The binder covered a mostly helical surface of an ABM domain-containing protein from Chloroflexota, a patch rich in alanine and methionine with polar and charged side chains among them. All structures and statements about binding here came from computation, and none from experiment.

Target sequence: MTAYTIATHPVKDFDSWKAAFDSGLEMRQAAGELSATVIRGGDDGNQVTVINTWTSLEQANAMLNNPEMKPMMEAAGVLEFPTIIMGNSV

Starting binder, a 64-residue minibinder: HLTHKERMKARARRLYKRFKKSLLKDGFSSEDADKIIKFFFSGMLHVNGFSDKEIEDFLKKLMS

Predicted complex (target, then binder):
């Protein structure tokens, strides 16, 4: 049983956002991230979707409820708070 | 005699310089780089048992 998050949001500039995202890999893994798949929008290359797997939903929720998330997203060029889907695989 | 929390803080100090250098190289301002680092470090510390107060105090000192 593996926890999944799917988050989608617009960004100002994909390359800048991707640099910020990639720079956090070691910290995300230390916080329980098992994998990340980045999907760039086919019609809008600045619409980004990320599929993550986590060791548990508790760890995923802790990251999503982190009060530093909004300033980080703004600094990374995320234009709107993500639409987020969470659940466990069966 | 290092505790789990002391080891995690030592790890964060070593990574901060590399992490910030990488973000500055990619064109982020020092302030924006610190906002990005603050999020990722706080997430890591929280999962490893740090309280909100401990995280705030550590990050303030680290980024001062």
């Amino acid at each position: 049983m593996t926890a999944y998050t799917i988050a989608t949001h617009p960004v100002k500039d994909f390359d800048s956002w991707k640099a910020a995202f990639d720079s956090g890999l070691e910290m995300r893994q230390a916080a329980g991230e098992l994998s990340a798949t980045v999907i760039r929008g086919g019609d809008d290359g600045n619409q980004v979707t990320v599929i993550n797997t986590w060791t548990s939903l508790e760890q995923a929720n802790a990251m999503l409820n982190n009060p530093e998330m909004k300033p980080m997203m703004e600094a990374a060029g995320v234009l709107e708070f993500p639409t987020i889907i969470m659940g466990n695989s069966v | 005699h290092l505790t789990h929390k002391e080891r995690m803080k030592a790890r964060a100090r070593r990574l901060y310089k590399r992490f910030k250098k990488s973000l500055l190289k990619d064109g982020f301002s020092s302030e924006d780089a610190d906002k990005i680092i603050k999020f990722f470090f706080s997430g890591m510390l929280h999962v490893n048992g740090f309280s909100d107060k401990e995280i705030e105090d550590f990050l303030k000192k680290l980024m001062s």

In the starting model, the binder's first helix lay along target Ala19 to Met27, and Phe28, in the following loop, rested on target Ser16 and Ala20. The second helix met both target Gly24 to Ala31 and target Met63 to Ala76. Each design below was made from the best one so far, the current lead, and compared with it.

V47A was predicted to give the binder a much tighter hold on the target. Binder Val47, in the second helix, had rested against target Ala31, and the smaller alanine kept that contact. Elsewhere, binder Ile36 reached target Ala20, while binder Phe19 left target Gly24. A lone methyl group may have let the helices sit together more comfortably, and alanine also favors a helix more than valine does. This design became the current lead.

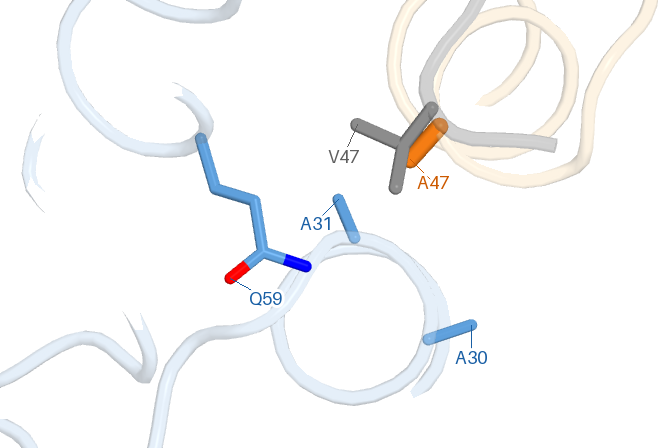
V47A beside target Ala30, Ala31 and Gln59, with the old side chain in gray, the new one in orange and target residues in blue. In every panel, a dashed line is a polar contact in that particular model; the description keeps to bonds found in a majority of the models.

With S42K, predicted binding got much worse. Binder Ser42, in the second helix, had formed a hydrogen bond with target Asn66, whereas the lysine found no stable partner and the binder adopted a different pose. In this background, the long charged side chain apparently could not stand in for the short hydroxyl. The edit was dropped.

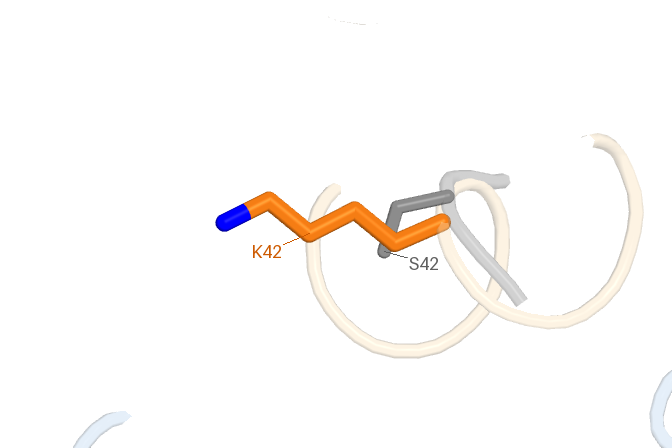
S42K, with the old binder superimposed on the new pose.

I36H appeared to impair binding in the model. Binder Ile36, in the second helix, had bridged target Ala20, Met72 and Ala75, and histidine traded Ala20 for Ala76. Binder Ser22 gained a hydrogen bond to target Ser23, but the salt bridges from binder Arg11 to target Glu26 and from binder Lys38 to target Glu68 were lost. A polar ring probably suited this nonpolar patch less well, and Ile36 stayed.

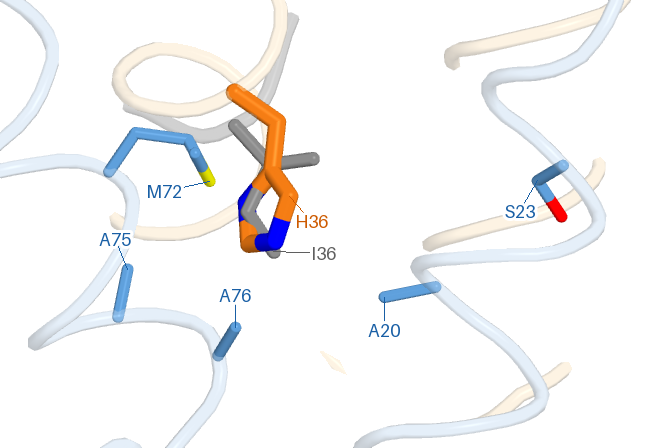
I36H among target Ala20, Ser23, Met72, Ala75 and Ala76.

The next design modeled F28I, which appeared to impair binding severely. The ring of binder Phe28 had extended from the loop to target Ser16 and Ala20, but isoleucine only grazed Ala20. The backbone hydrogen bond between binder Phe39 and target Asn66 also disappeared. The shorter, branched side chain seemed to lack the necessary reach, and it was not kept.

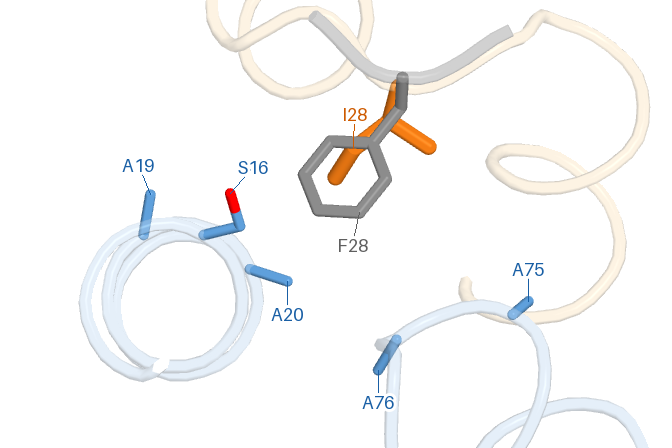
F28I with target Ser16, Ala19, Ala20, Ala75 and Ala76.

The predicted grip of the F40L variant loosened sharply. Binder Phe40, in the second helix, had lain across target Gly24, Met27 and Arg28, and leucine no longer reached Arg28. Binder Ile36 also lost target Ala20, and binder Lys38 lost its salt bridge to target Glu68. Leucine may have altered how the whole helix was seated. The current lead stood.

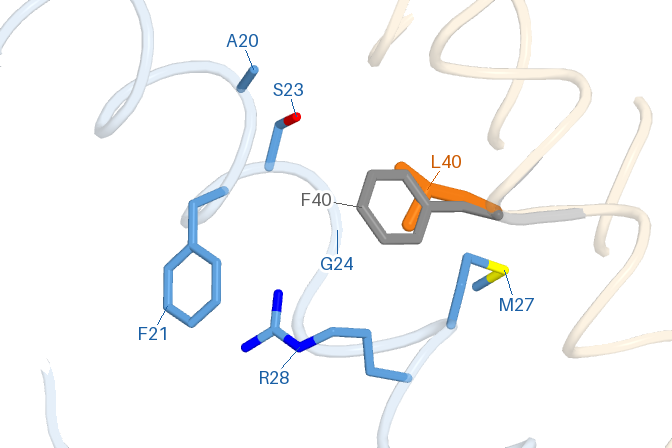
F40L near target Gly24, Met27 and Arg28.

The edit D32R left the binder with a looser computed hold. Binder Asp32, early in the second helix, had touched target Ala75. Arginine kept that contact and added a hydrogen bond to the Ala75 backbone, so the contacts did not explain the decline. One possibility is that a negative charge better stabilized the amino-terminal end of the helix. Asp32 was retained.

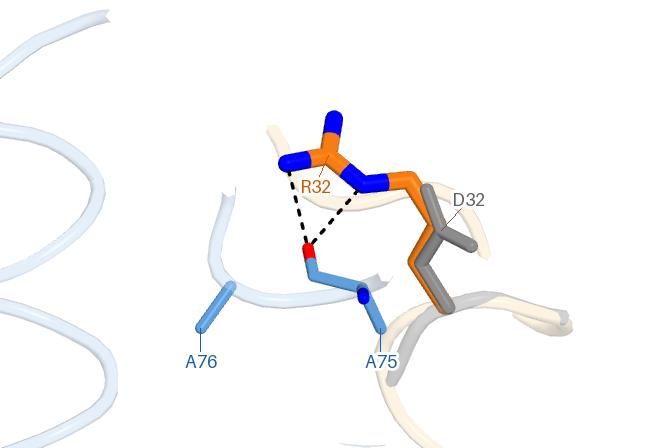
D32R next to target Ala75 and Ala76.

When it came to D32I, predicted binding got far worse. Where binder Asp32 had sat against target Ala75, no new contacts could be assigned, because the variant could not be placed reliably on the target. As with arginine, losing a charge favorable to the start of the helix may have mattered. The edit was discarded.

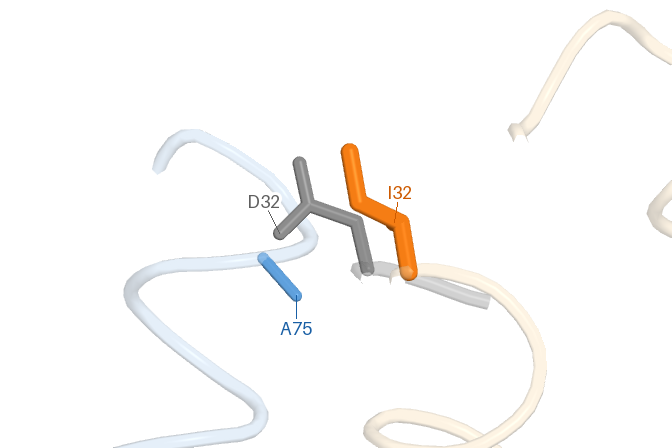
D32I alongside target Ala75.

I36Y and N48F together appeared to impair modeled binding greatly. In the second helix, binder Ile36 had contacted target Ala20, Met72 and Ala75, and binder Asn48 had hydrogen-bonded to the backbone of target Ala30. The variant had no dependable docking arrangement. Crowding by tyrosine or loss of the hydrogen bond could have been responsible, but the edits were not separated, and neither was kept.

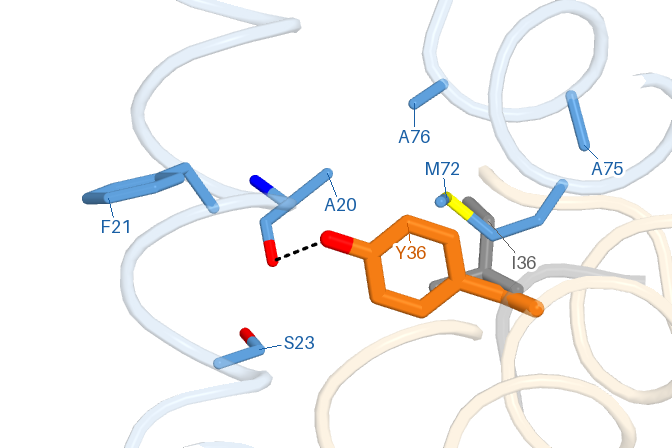
I36Y among target Ala20, Phe21, Ser23, Met72, Ala75 and Ala76.

Modeling K35F indicated a large loss of binding. Binder Lys35, in the second helix, had leaned on target Pro71 and Ala75, and phenylalanine touched the same residues. The only contact lost was the backbone hydrogen bond between binder Phe39 and target Asn66, which suggested a local shift but did not fully account for so large a drop. Lys35 remained.

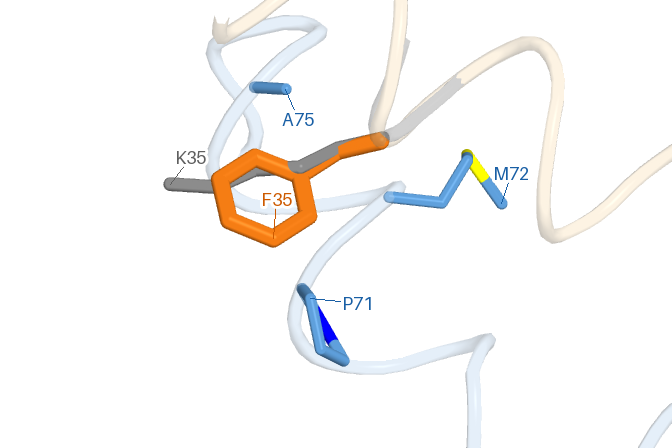
K35F beside target Pro71, Met72 and Ala75.

The computed grip of the M44E variant loosened greatly. Binder Met44, in the second helix, had nestled against target Met27 and Ala30, and with glutamate the binder's position became uncertain. Burying a carboxylate against nonpolar side chains is costly, which plausibly explained the result. The current lead was unchanged.

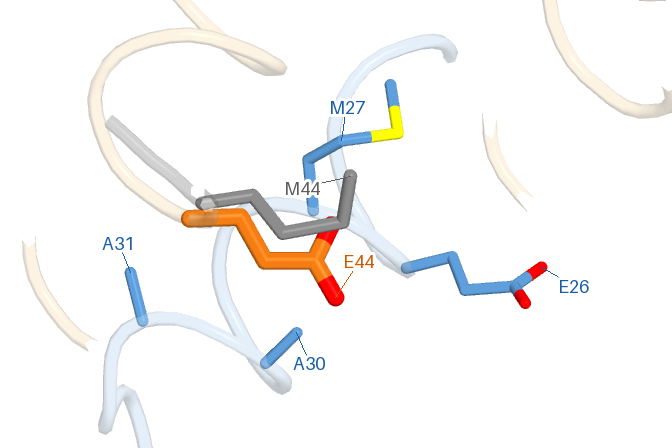
M44E, superimposed on the earlier design's pose, with target Glu26, Met27, Ala30 and Ala31.

The edit F40N gave a tighter predicted hold. Binder Phe40 had covered target Gly24, Met27 and Arg28, whereas asparagine touched only Met27. The contacts did not explain the gain, especially since leucine had also given up Arg28 and fared much worse. The position evidently did not require an aromatic ring, and hydrophobicity alone was a poor guide. This design, carrying V47A and F40N, became the current lead.

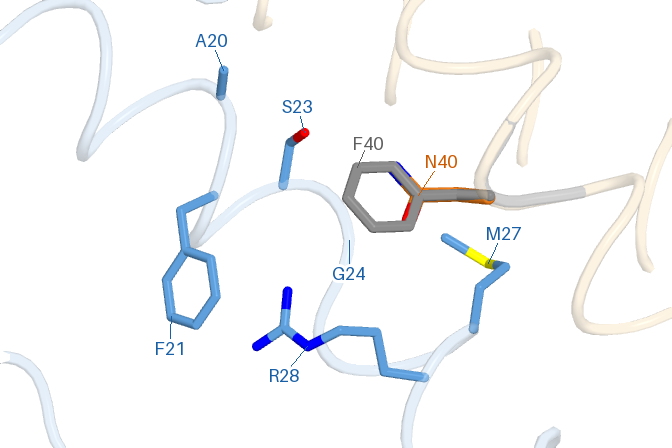
F40N near target Gly24, Met27 and Arg28.

With L23V and I36T, predicted binding got much worse. In the first helix, binder Leu23 had pressed against target Ser23, which valine scarcely reached. Binder Ile36 had contacted target Ala20 and Ala75, while threonine met Met72 instead. The salt bridges to target Glu26 and Glu68 also vanished. Smaller side chains may have left the interface underfilled, although neither edit could be blamed alone. Both were dropped.

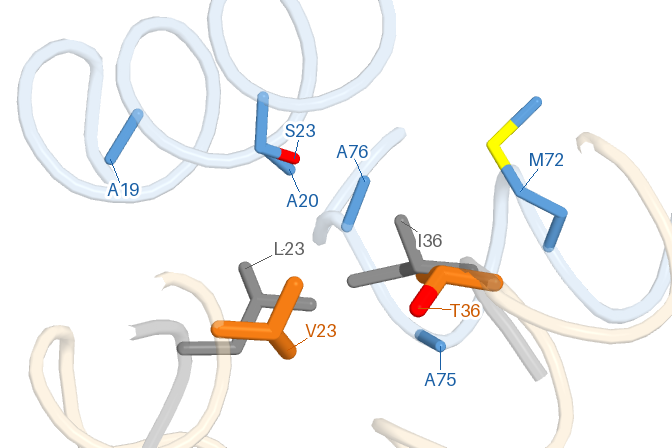
I36T and L23V with target Ala19, Ala20, Ser23, Met72, Ala75 and Ala76.

F28G appeared to weaken computed binding severely. Binder Phe28 had covered target Ser16 and Ala20, and glycine made no lasting contact. As with F28I, binder Ile36 lost target Ala20 and binder Phe39 lost its backbone hydrogen bond to target Asn66. Both results suggested that the ring supplied contact of its own and helped position the second helix. Phe28 stayed.

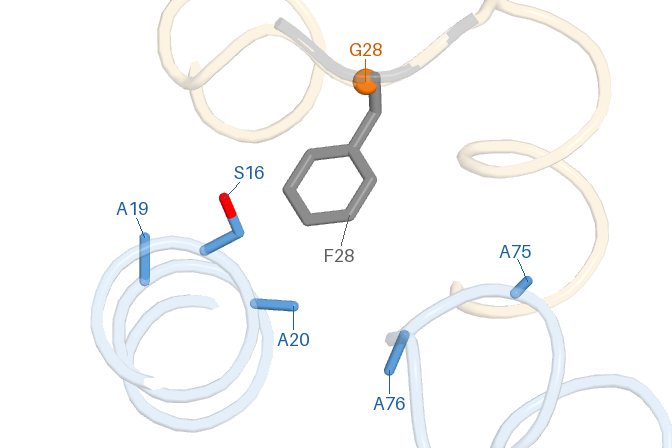
F28G with target Ser16, Ala19, Ala20, Ala75 and Ala76.

The next design modeled R18K with F41L, and the pair appeared to enhance binding. Binder Arg18, in the first helix, had by then lost its starting salt bridge to target Glu26, and lysine likewise had no stable partner. In the second helix, leucine preserved the contact of binder Phe41 with target Met27, while binder Phe19 in the first gained target Ser23. These modest shifts did not reveal which edit helped. Both joined V47A and F40N in the current lead.

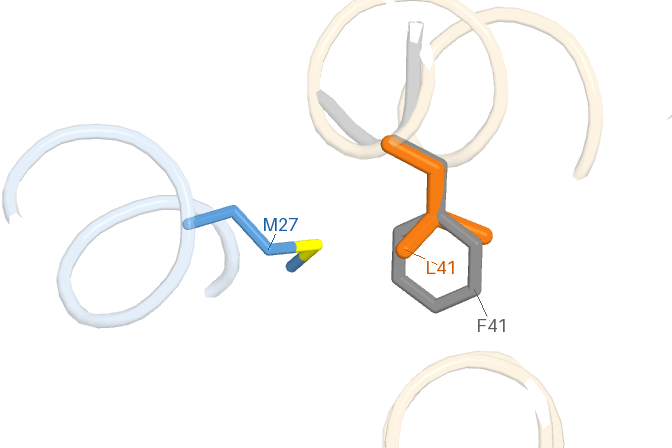
F41L next to target Met27.

When S42K was made in this background, the predicted grip neither tightened nor loosened appreciably. Binder Ser42 gave up its hydrogen bond to target Asn66, but this time the lysine lay along target Asn66 and Pro67, perhaps compensating. The contrast with the earlier large loss suggested that tolerance here depended on the intervening edits. The current lead kept Ser42.

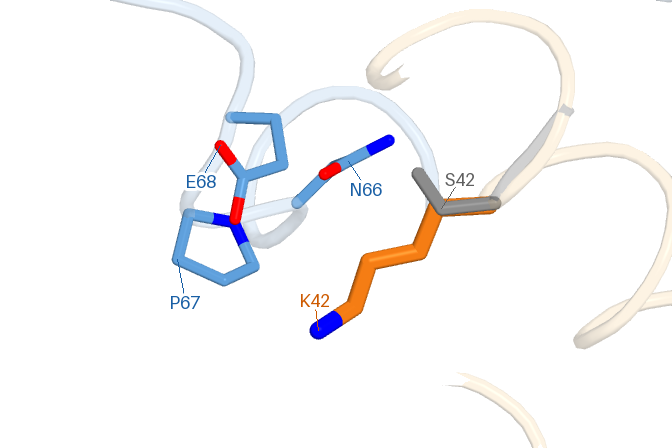
S42K beside target Asn66, Pro67 and Glu68.

The edits R11W and D32L produced a much looser predicted hold. Binder Arg11, in the first helix, had formed a salt bridge with target Glu26. Tryptophan touched target Ala30 instead, and binder Lys18 took over the pairing with Glu26. Leucine at binder position 32 still met target Ala75. Either edit could have caused the decline, which was consistent with the earlier replacements of Asp32, and neither was carried forward.

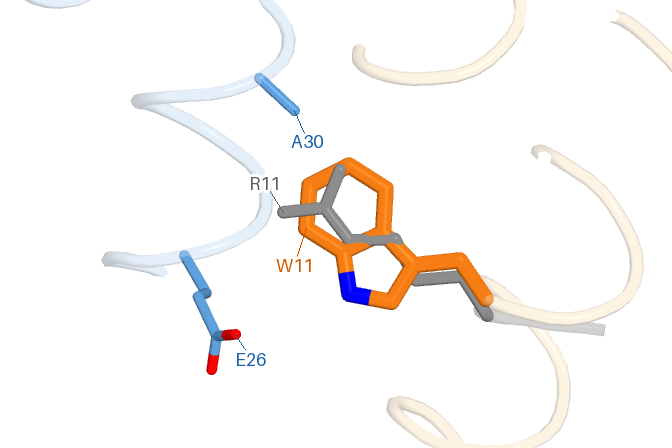
R11W near target Glu26 and Ala30.

As for L41I with S42H, predicted binding stayed about where it was. Binder Leu41 had packed against target Met27, which isoleucine only brushed. Histidine replaced the hydrogen bond of binder Ser42 with packing along target Asn66, Pro67 and Glu68, and binder Lys38 lost its salt bridge to Glu68. Gains and losses may have canceled, and the current lead stood.

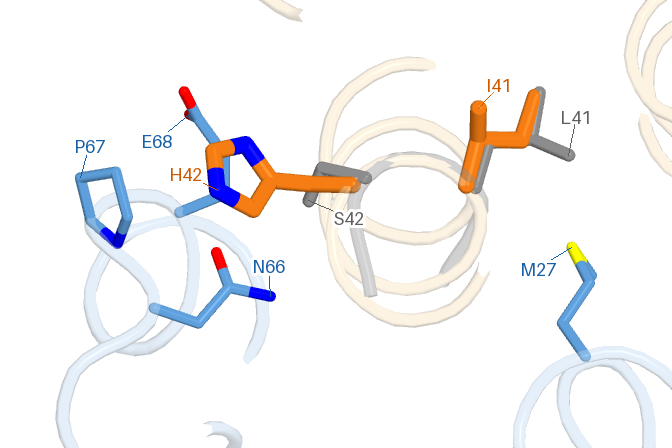
S42H and L41I with target Met27, Asn66, Pro67 and Glu68.

The best design overall carried R18K, F40N, F41L and V47A. It was predicted to bind far better than the start, and its interface was modeled with confidence.

Final sequence: HLTHKERMKARARRLYKKFKKSLLKDGFSSEDADKIIKFNLSGMLHANGFSDKEIEDFLKKLMS

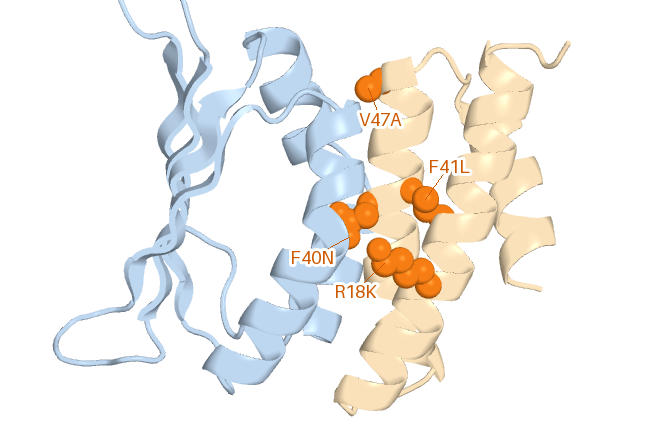
The whole final complex, with the target in pale blue, the binder in pale orange and the side chains that differ from the start as orange spheres.

Taken together, the predictions favored a binder that covered the target's alanines and methionines with well-fitted nonpolar side chains. On the binder, these were an aromatic Phe28 over target Ser16 and Ala20, an aliphatic Ile36 between target Ala20 and Ala75, Met44 against target Met27 and Ala30, and a small Ala47 facing target Ala31. Binder Phe39 lay among target Met63, Asn66, Glu68, Met69 and Met72, although it was never varied. Beside target Met27, binder position 40 did best with asparagine, and position 41 accepted leucine.

Around this core, the favored designs kept binder Asp32 and Lys35 near target Ala75, salt bridges from binder Arg11 and Lys38 to target Glu26 and Glu68, and a hydrogen bond from binder Asn48 to the backbone of target Ala30. Serine was the safest choice at binder position 42, opposite target Asn66, since larger residues were tolerated only in the later background. The predictions argued against shrinking binder Phe28, placing polar side chains at 36, charging 44, replacing Asp32, or using phenylalanine at 35 or leucine at 40.